Our target is a SET domain-containing protein from Menderavirus, possibly just one domain of it.

Here is its sequence: MNDPFYIQKSEVHGRGCFAARKILTGEMIRVAVILVQRDTDSDHLFPWDRENKSICLSAVSLCNSSEKPNLKIIEVNKEHLTKTFRATRDIEPGEEIFLKYRI

And here is the starting binder, a nanobody: QVQLVESGGGLVQAGGSLRLSCTASGRIDDNYVMAWFRQAPGKERDRVSAIAWSDGSAWYHDSVKGRFTISRDNAKNTVYLQMNSLKPEDTAVYYCAAFDTTYRLFEEAKEYWGQGTQVTVSS

The predicted pose of the binder on its target:
Amino acid sequence: MNDPFYIQKSEVHGRGCFAARKILTGEMIRVAVILVQRDTDSDHLFPWDRENKSICLSAVSLCNSSEKPNLKIIEVNKEHLTKTFRATRDIEPGEEIFLKYRI
Amino acid sequence: QVQLVESGGGLVQAGGSLRLSCTASGRIDDNYVMAWFRQAPGKERDRVSAIAWSDGSAWYHDSVKGRFTISRDNAKNTVYLQMNSLKPEDTAVYYCAAFDTTYRLFEEAKEYWGQGTQVTVSS
Repeated sequence: MNDPFYIQKSEVHGRGCFAARKILTGEMIRVAVILVQRDTDSDHLFPWDRENKSICLSAVSLCNSSEKPNLKIIEVNKEHLTKTFRATRDIEPGEEIFLKYRI
Repeated sequence: QVQLVESGGGLVQAGGSLRLSCTASGRIDDNYVMAWFRQAPGKERDRVSAIAWSDGSAWYHDSVKGRFTISRDNAKNTVYLQMNSLKPEDTAVYYCAAFDTTYRLFEEAKEYWGQGTQVTVSS
């Protein structure tokens, strides 16, 4: 399955995640993750469990945060090591992808 | 390897129209997003519009939505930007860009840039 994301310099902050094609409202994108030690020093890390953090094998790891995200996590599958994202609205190609991160 | 050549810039009065063209040498395929950027004097380069080569789906920055239209012609390896209802704040050097979105883990898309074409909108 083709991952619909790519990495580019963001006009908002640093690098960002961008749509490589139109992504429809409600479309689900499932990505694989790898686990790394909790004390790994990286900006690409997401919570997983007490001993590990996760890295998505996708440009989605580099999404910038917004109070009005166009993508959200809807599932974390610890058996299969995947995360599933859903678009909250239509996203056009070349449009930046945003999540909402909690502190 | 992709080379991009822009044309169609010039001087126009406010309210006028211009059509920019960007012709690519080399192969452009379904993994490409083509885009127009602009840079006004003393400002950072801003994304104006983008188009997926595969199906022609397009994105527009809010400041140009409804006034600008991006399109492509696969047979001519060319992307166009039709700019209508031009305003003095649209004055900038306009750059064509091509992004090869073939994913490589954590690497930025390979990008190619034209040399730019000047658009000047007088009041």

The site on the target includes strand residues Y6, I7, Q8 and R15, the stretch from I55 to A59, and loop residues A20 and E92 to E95. The binder meets it with all three CDR loops and its framework residue R47.

Every structure, gain and loss I describe is a computational estimate, not a measurement. Each variant is built from, and compared with, the best design so far, which I call the reference. The changed residues are always the binder's.

We begin in CDR3 with T101D and L105F. The threonine rests against target Y6 and A20, the leucine against target L57. Note that this pair is expected to weaken the complex greatly. No reliable binding pose emerges. Burying a charge could be costly, as could the added ring, but we cannot separate them.

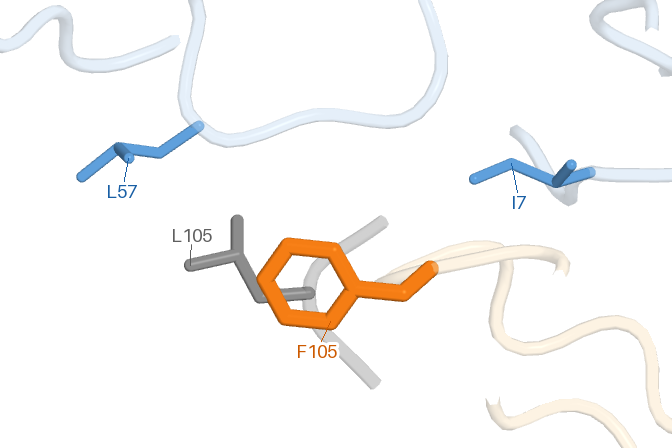
L105F laid onto the earlier pose near target I7 and L57, with the old side chain gray, the new one orange and target residues blue. Dashes in these pictures mark polar contacts in a single prediction; the text counts only contacts that most of the models share.

Next is A52H, in CDR2, where alanine touches target P93. The way I see it, this is a large predicted loss for binding. The binder cannot be placed with confidence, and I suspect a ring needs more room than this spot offers.

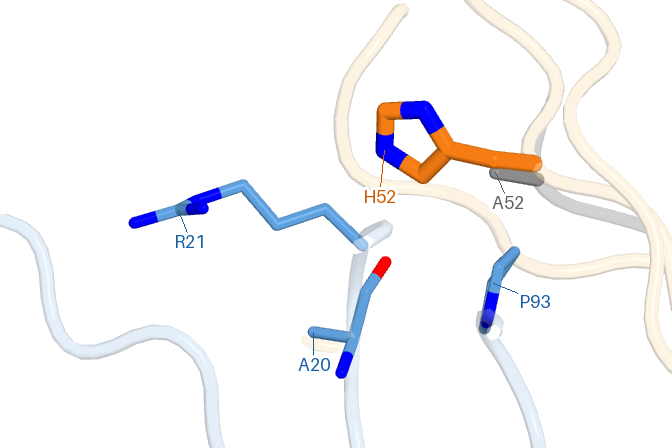
A52H beside target A20, R21 and P93.

A52W replaces the same alanine against target P93. Given this change, the variant is expected to fall far short of the reference. Again the pose is uncertain. With both a polar ring and a greasier one faring badly, size looks like the problem.

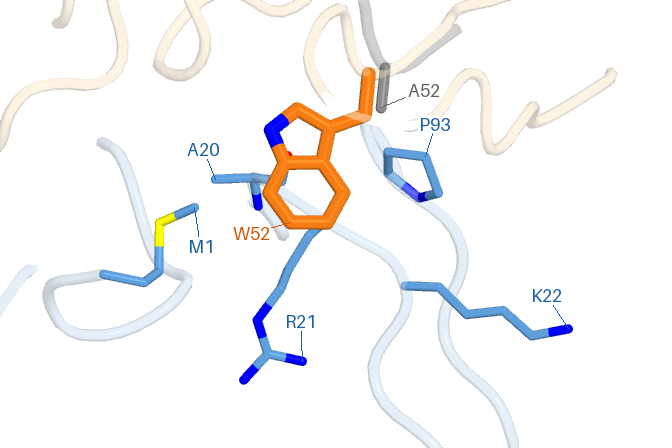
A52W with target A20, K22 and P93.

Now take F106I with E108D. F106 contacts target I55 and hydrogen-bonds through its backbone to target R15, while E108 lies against target I7 and R15. Relative to the reference, this variant is predicted to bind far worse. There is no dependable pose to inspect, though both smaller side chains may lack the necessary reach.

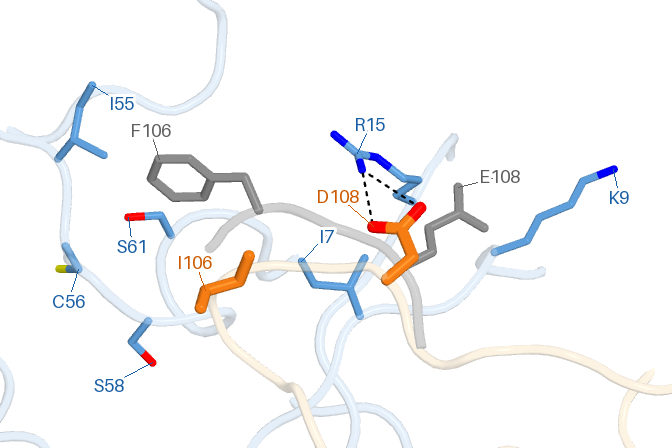
F106I and E108D near target I7, R15 and I55.

A52K and Y103E put charges where the binder touches target P93 and target S58 and A59, respectively. Following these changes, computed binding drops sharply. The pose is unresolved. Lysine may crowd the proline, although losing the tyrosine could also matter.

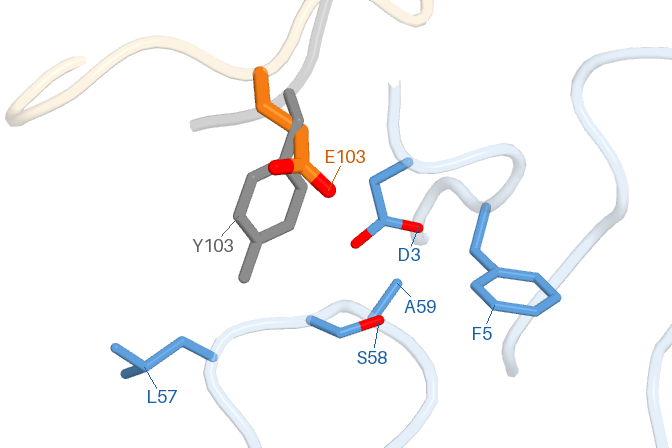
Y103E laid onto the earlier pose near target L57, S58 and A59.

Then come A52Y and L105A, at the contacts with target P93 and L57. Note that the complex is expected to be much weaker. No convincing arrangement appears, plausibly because one position gains too much bulk while the other gives up hydrophobic contact.

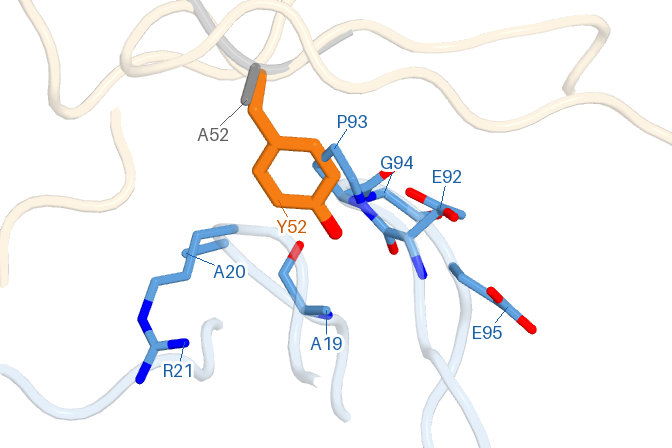
A52Y laid onto the earlier pose near target A20, E92 and P93.

Consider T101Y with F106Y. T101 sits on target Y6 and A20, and F106 meets target I55 and R15. As I read the prediction, this is a heavy loss. Without a trustworthy pose, I can only suggest crowding at 101 or a poorly accommodated hydroxyl at 106.

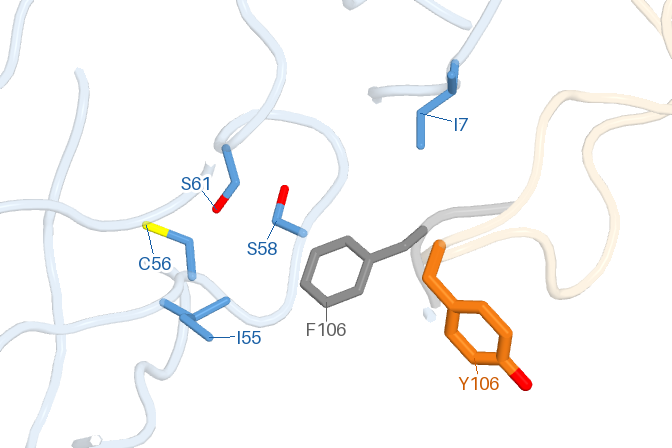
F106Y with target I55, C56 and S58.

F99I changes a CDR3 ring that leans on target Q8. Given this change, the variant is expected to surpass the reference. Isoleucine touches both Y6 and Q8 of the target. Binder E111 now contacts and hydrogen-bonds to that Q8, and binder R47 bonds to the backbone of target K9. Perhaps the smaller, branched side chain lets its neighbours settle closer. We carry F99I forward.

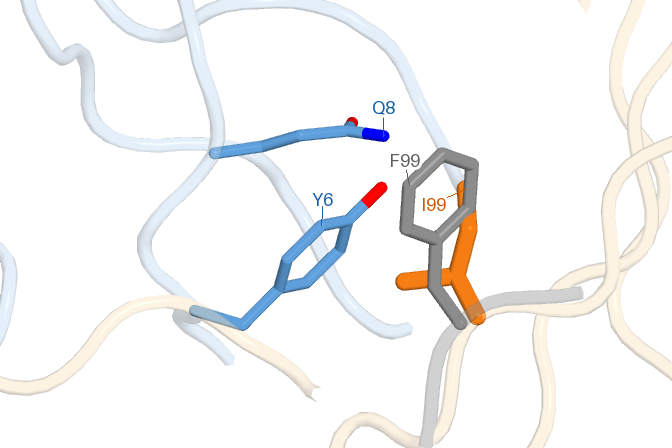
F99I beside target Y6 and Q8.

What about I51L, at a CDR2 position with no steady target contact? Relative to the new reference, it is predicted to bind worse. Leucine only grazes target P93, and binder S57 picks up target K22. Those contacts do not explain the loss.

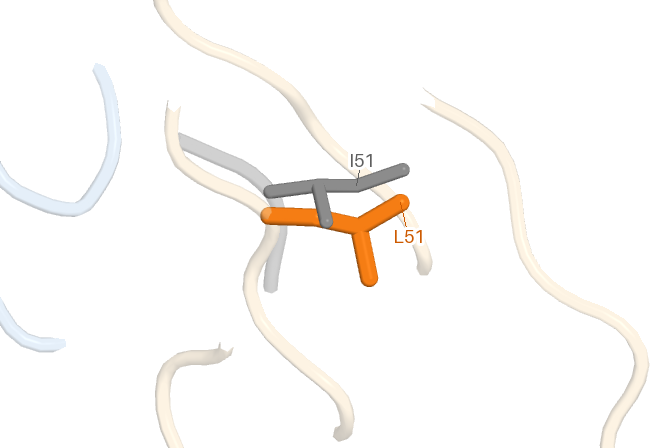
I51L, with no target residue close enough to draw.

Next we combine V33I, in CDR1, with E108N. In the reference, V33 touches target A20, and E108 rests on target I7 and R15. Following these changes, modelled binding is enhanced. I33 spans target Y6, A20 and P93, while N108 hydrogen-bonds to target R15. An extra methyl group may fill a hydrophobic gap, and the amide may suit the arginine, but neither is tested alone. Both join the reference.

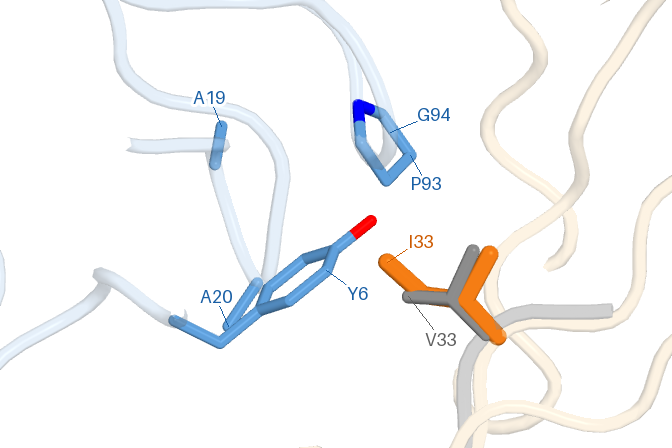
V33I among target Y6, A20 and P93.

Now E107Y comes with N108P. E107 only brushes target I7 and R15, whereas N108 has its hydrogen bond to that arginine. Note that the pair is expected to weaken the complex. Y107 skims target I7 and P108 rests on it, but the bonds to target R15 from both 108 and the backbone of binder F106 are gone. Proline has no polar side chain and may also distort the loop.

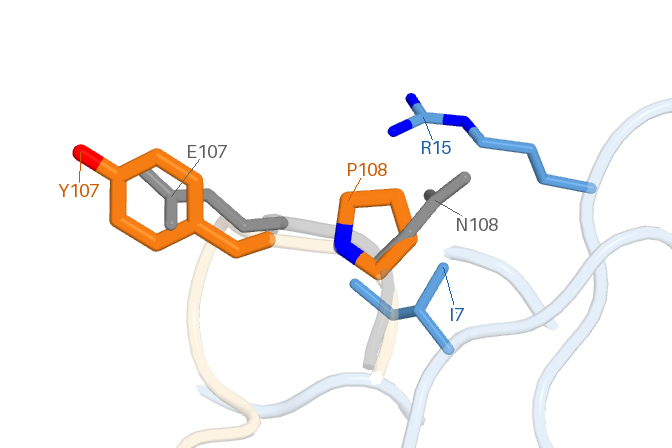
E107Y and N108P near target I7 and R15.

E107Y with N108L replaces that same glancing glutamate and hydrogen-bonding asparagine. The way I see it, this is a predicted loss. Y107 again hardly reaches target I7, while L108 contacts target I7, Q8 and R15. Broader packing apparently cannot replace the hydrogen bond, though the tyrosine could contribute to both losses.

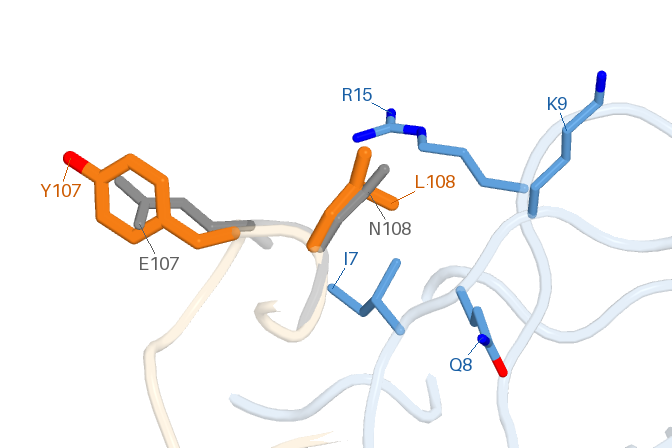
E107Y and N108L near target I7, Q8 and R15.

Let's turn to Y103N with F106W. Here Y103 touches target D3 and bonds to the backbone of target L57. F106 lies on target H44 and I55, with its backbone bond to target R15. Given these changes, the variant is expected to outdo the reference. N103 makes no lasting contact. W106 keeps the R15 bond, nestles against target I55, L57 and L62, and hydrogen-bonds to the target backbone at C56 and S58. Tryptophan offers a wider ring and an NH donor, making it the likelier contributor, although it is not isolated. We keep both changes.

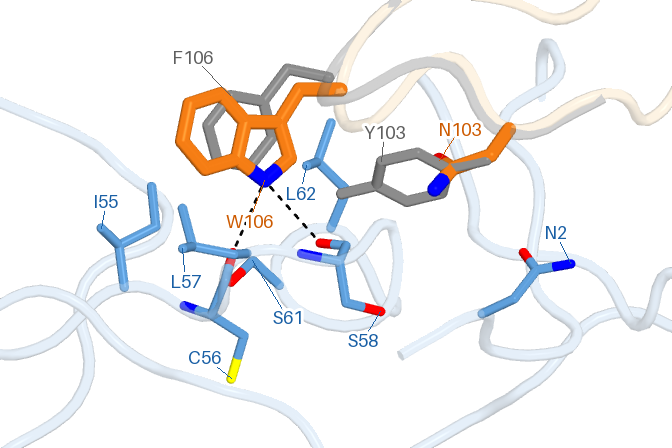
Y103N and F106W with target I55, C56, L57, S58 and L62.

Next are L105Y and A109Y. L105 now touches target L57 and S58. A109 sits against target Y6 and pairs backbone to backbone with target I7. Relative to the reference, predicted binding is far worse. No credible pose remains. A ring at 109 might pry the backbones apart, or one at 105 might fit poorly.

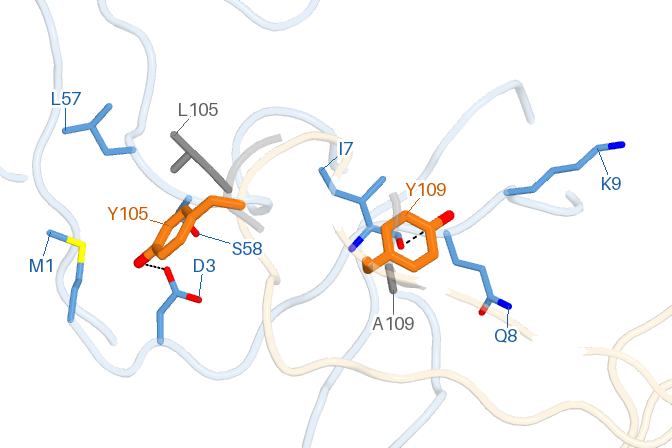
L105Y and A109Y near target I7, Q8, L57 and S58.

Take A58M with I99L. A58 scarcely meets target E92 and P93, and I99 contacts target Y6 and Q8. Following these changes, computed binding is reduced. Both replacements keep the same partners, but binder D46 now lies near target E11. Repulsion between those acids may contribute, as may leucine's different branching.

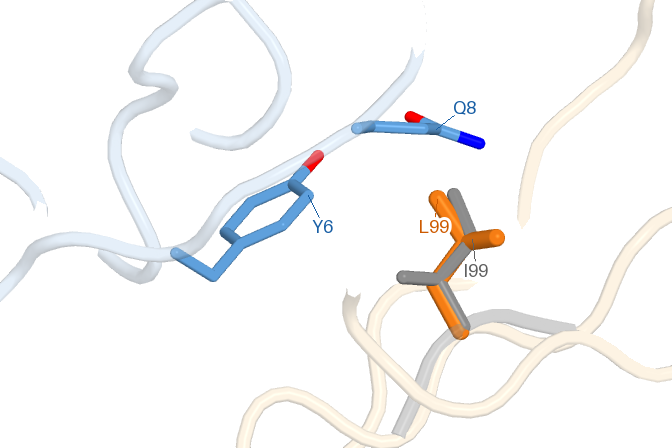
I99L beside target Y6 and Q8.

W106F and N108P replace the tryptophan lying against target I55, L57 and L62 and the asparagine bonded to target R15. Note that a weaker complex is expected. F106 touches target I55 and S58, and P108 touches target I7, but neither makes a hydrogen bond to the target. That probably accounts for the decline.

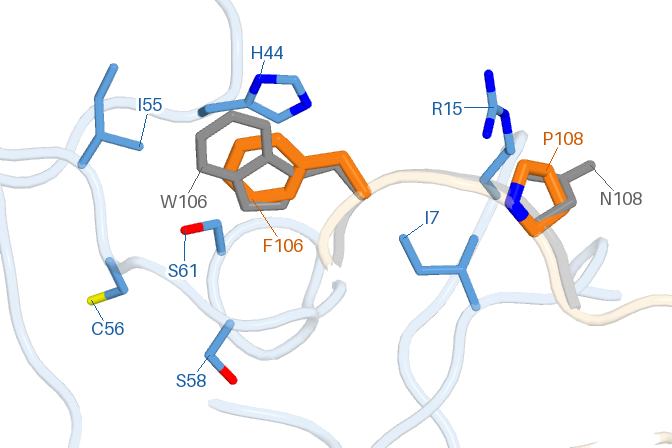
W106F and N108P near target I7, R15, I55 and S58.

Now consider I33N with E111I. I33 covers target Y6, A20 and P93, and E111 hydrogen-bonds to target Q8. To my eye, the prediction is a loss for binding. N33 merely skims its patch, and I111 touches Q8 without bonding. Binder R47 trades its bond to the target backbone at K9 for one at G94, and binder D46 approaches target E11. Each replacement seems to have the wrong polarity for its surroundings.

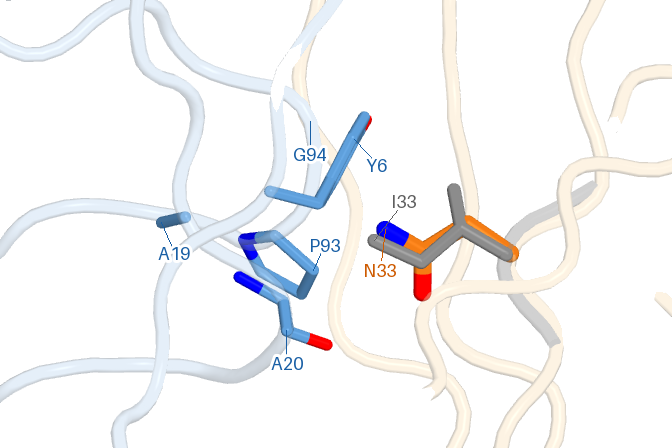
I33N among target Y6, A20 and P93.

A52V and S57T each enlarge a residue touching target P93. Given this pair, the variant is expected to fall far below the reference. Both still touch the proline, but binder L105 loses target S58, and binder D46 nears target E11. Even modest bulk here may shift the binder, though the contacts hardly explain so large a drop.

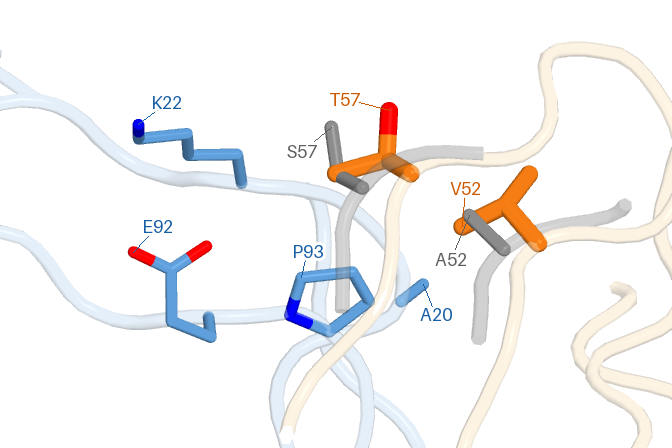
A52V and S57T near target K22, E92 and P93.

The best design overall therefore carries V33I, F99I, Y103N, F106W and E108N. It has a confidently modelled interface and is predicted to bind far better than the start.

Here is its sequence: QVQLVESGGGLVQAGGSLRLSCTASGRIDDNYIMAWFRQAPGKERDRVSAIAWSDGSAWYHDSVKGRFTISRDNAKNTVYLQMNSLKPEDTAVYYCAAIDTTNRLWENAKEYWGQGTQVTVSS

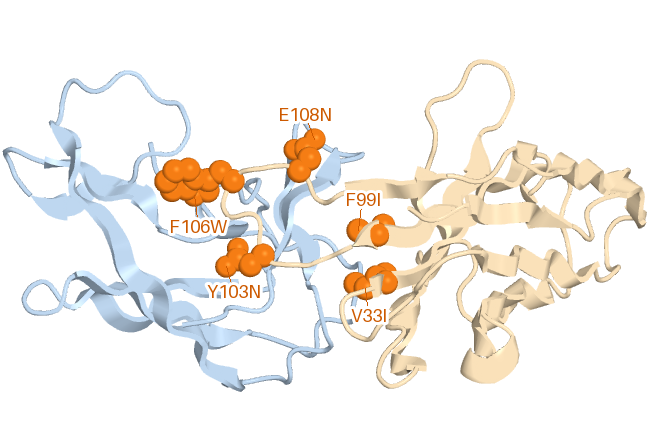
The whole final complex, with the target pale blue, the binder pale orange and side chains that differ from the start as orange spheres.

So what does this target want? The predictions favor isoleucine at binder positions 33 and 99, joining T101 around target Y6. They favor tryptophan at 106, beside L105, offering both packing and hydrogen bonds to the target's I55 to L62 stretch. Along the target's strands they favor polar partners: binder N108 for target R15, binder E111 and R47 for target Q8, and the backbone of a small A109 for target I7. Binder R47 also forms a salt bridge with target E11. At the target's P93 loop, they favor keeping binder A52 and S57 small, with binder W59 lying alongside.

They argue against bulk at 52 most clearly, and against leucine at 51. Less certainly, because those changes come in pairs, they discourage rings at 101, 105 or 109, charge at 101, a polar residue at 33, and trading the hydrogen bonds at 108 and 111 for hydrophobic contact.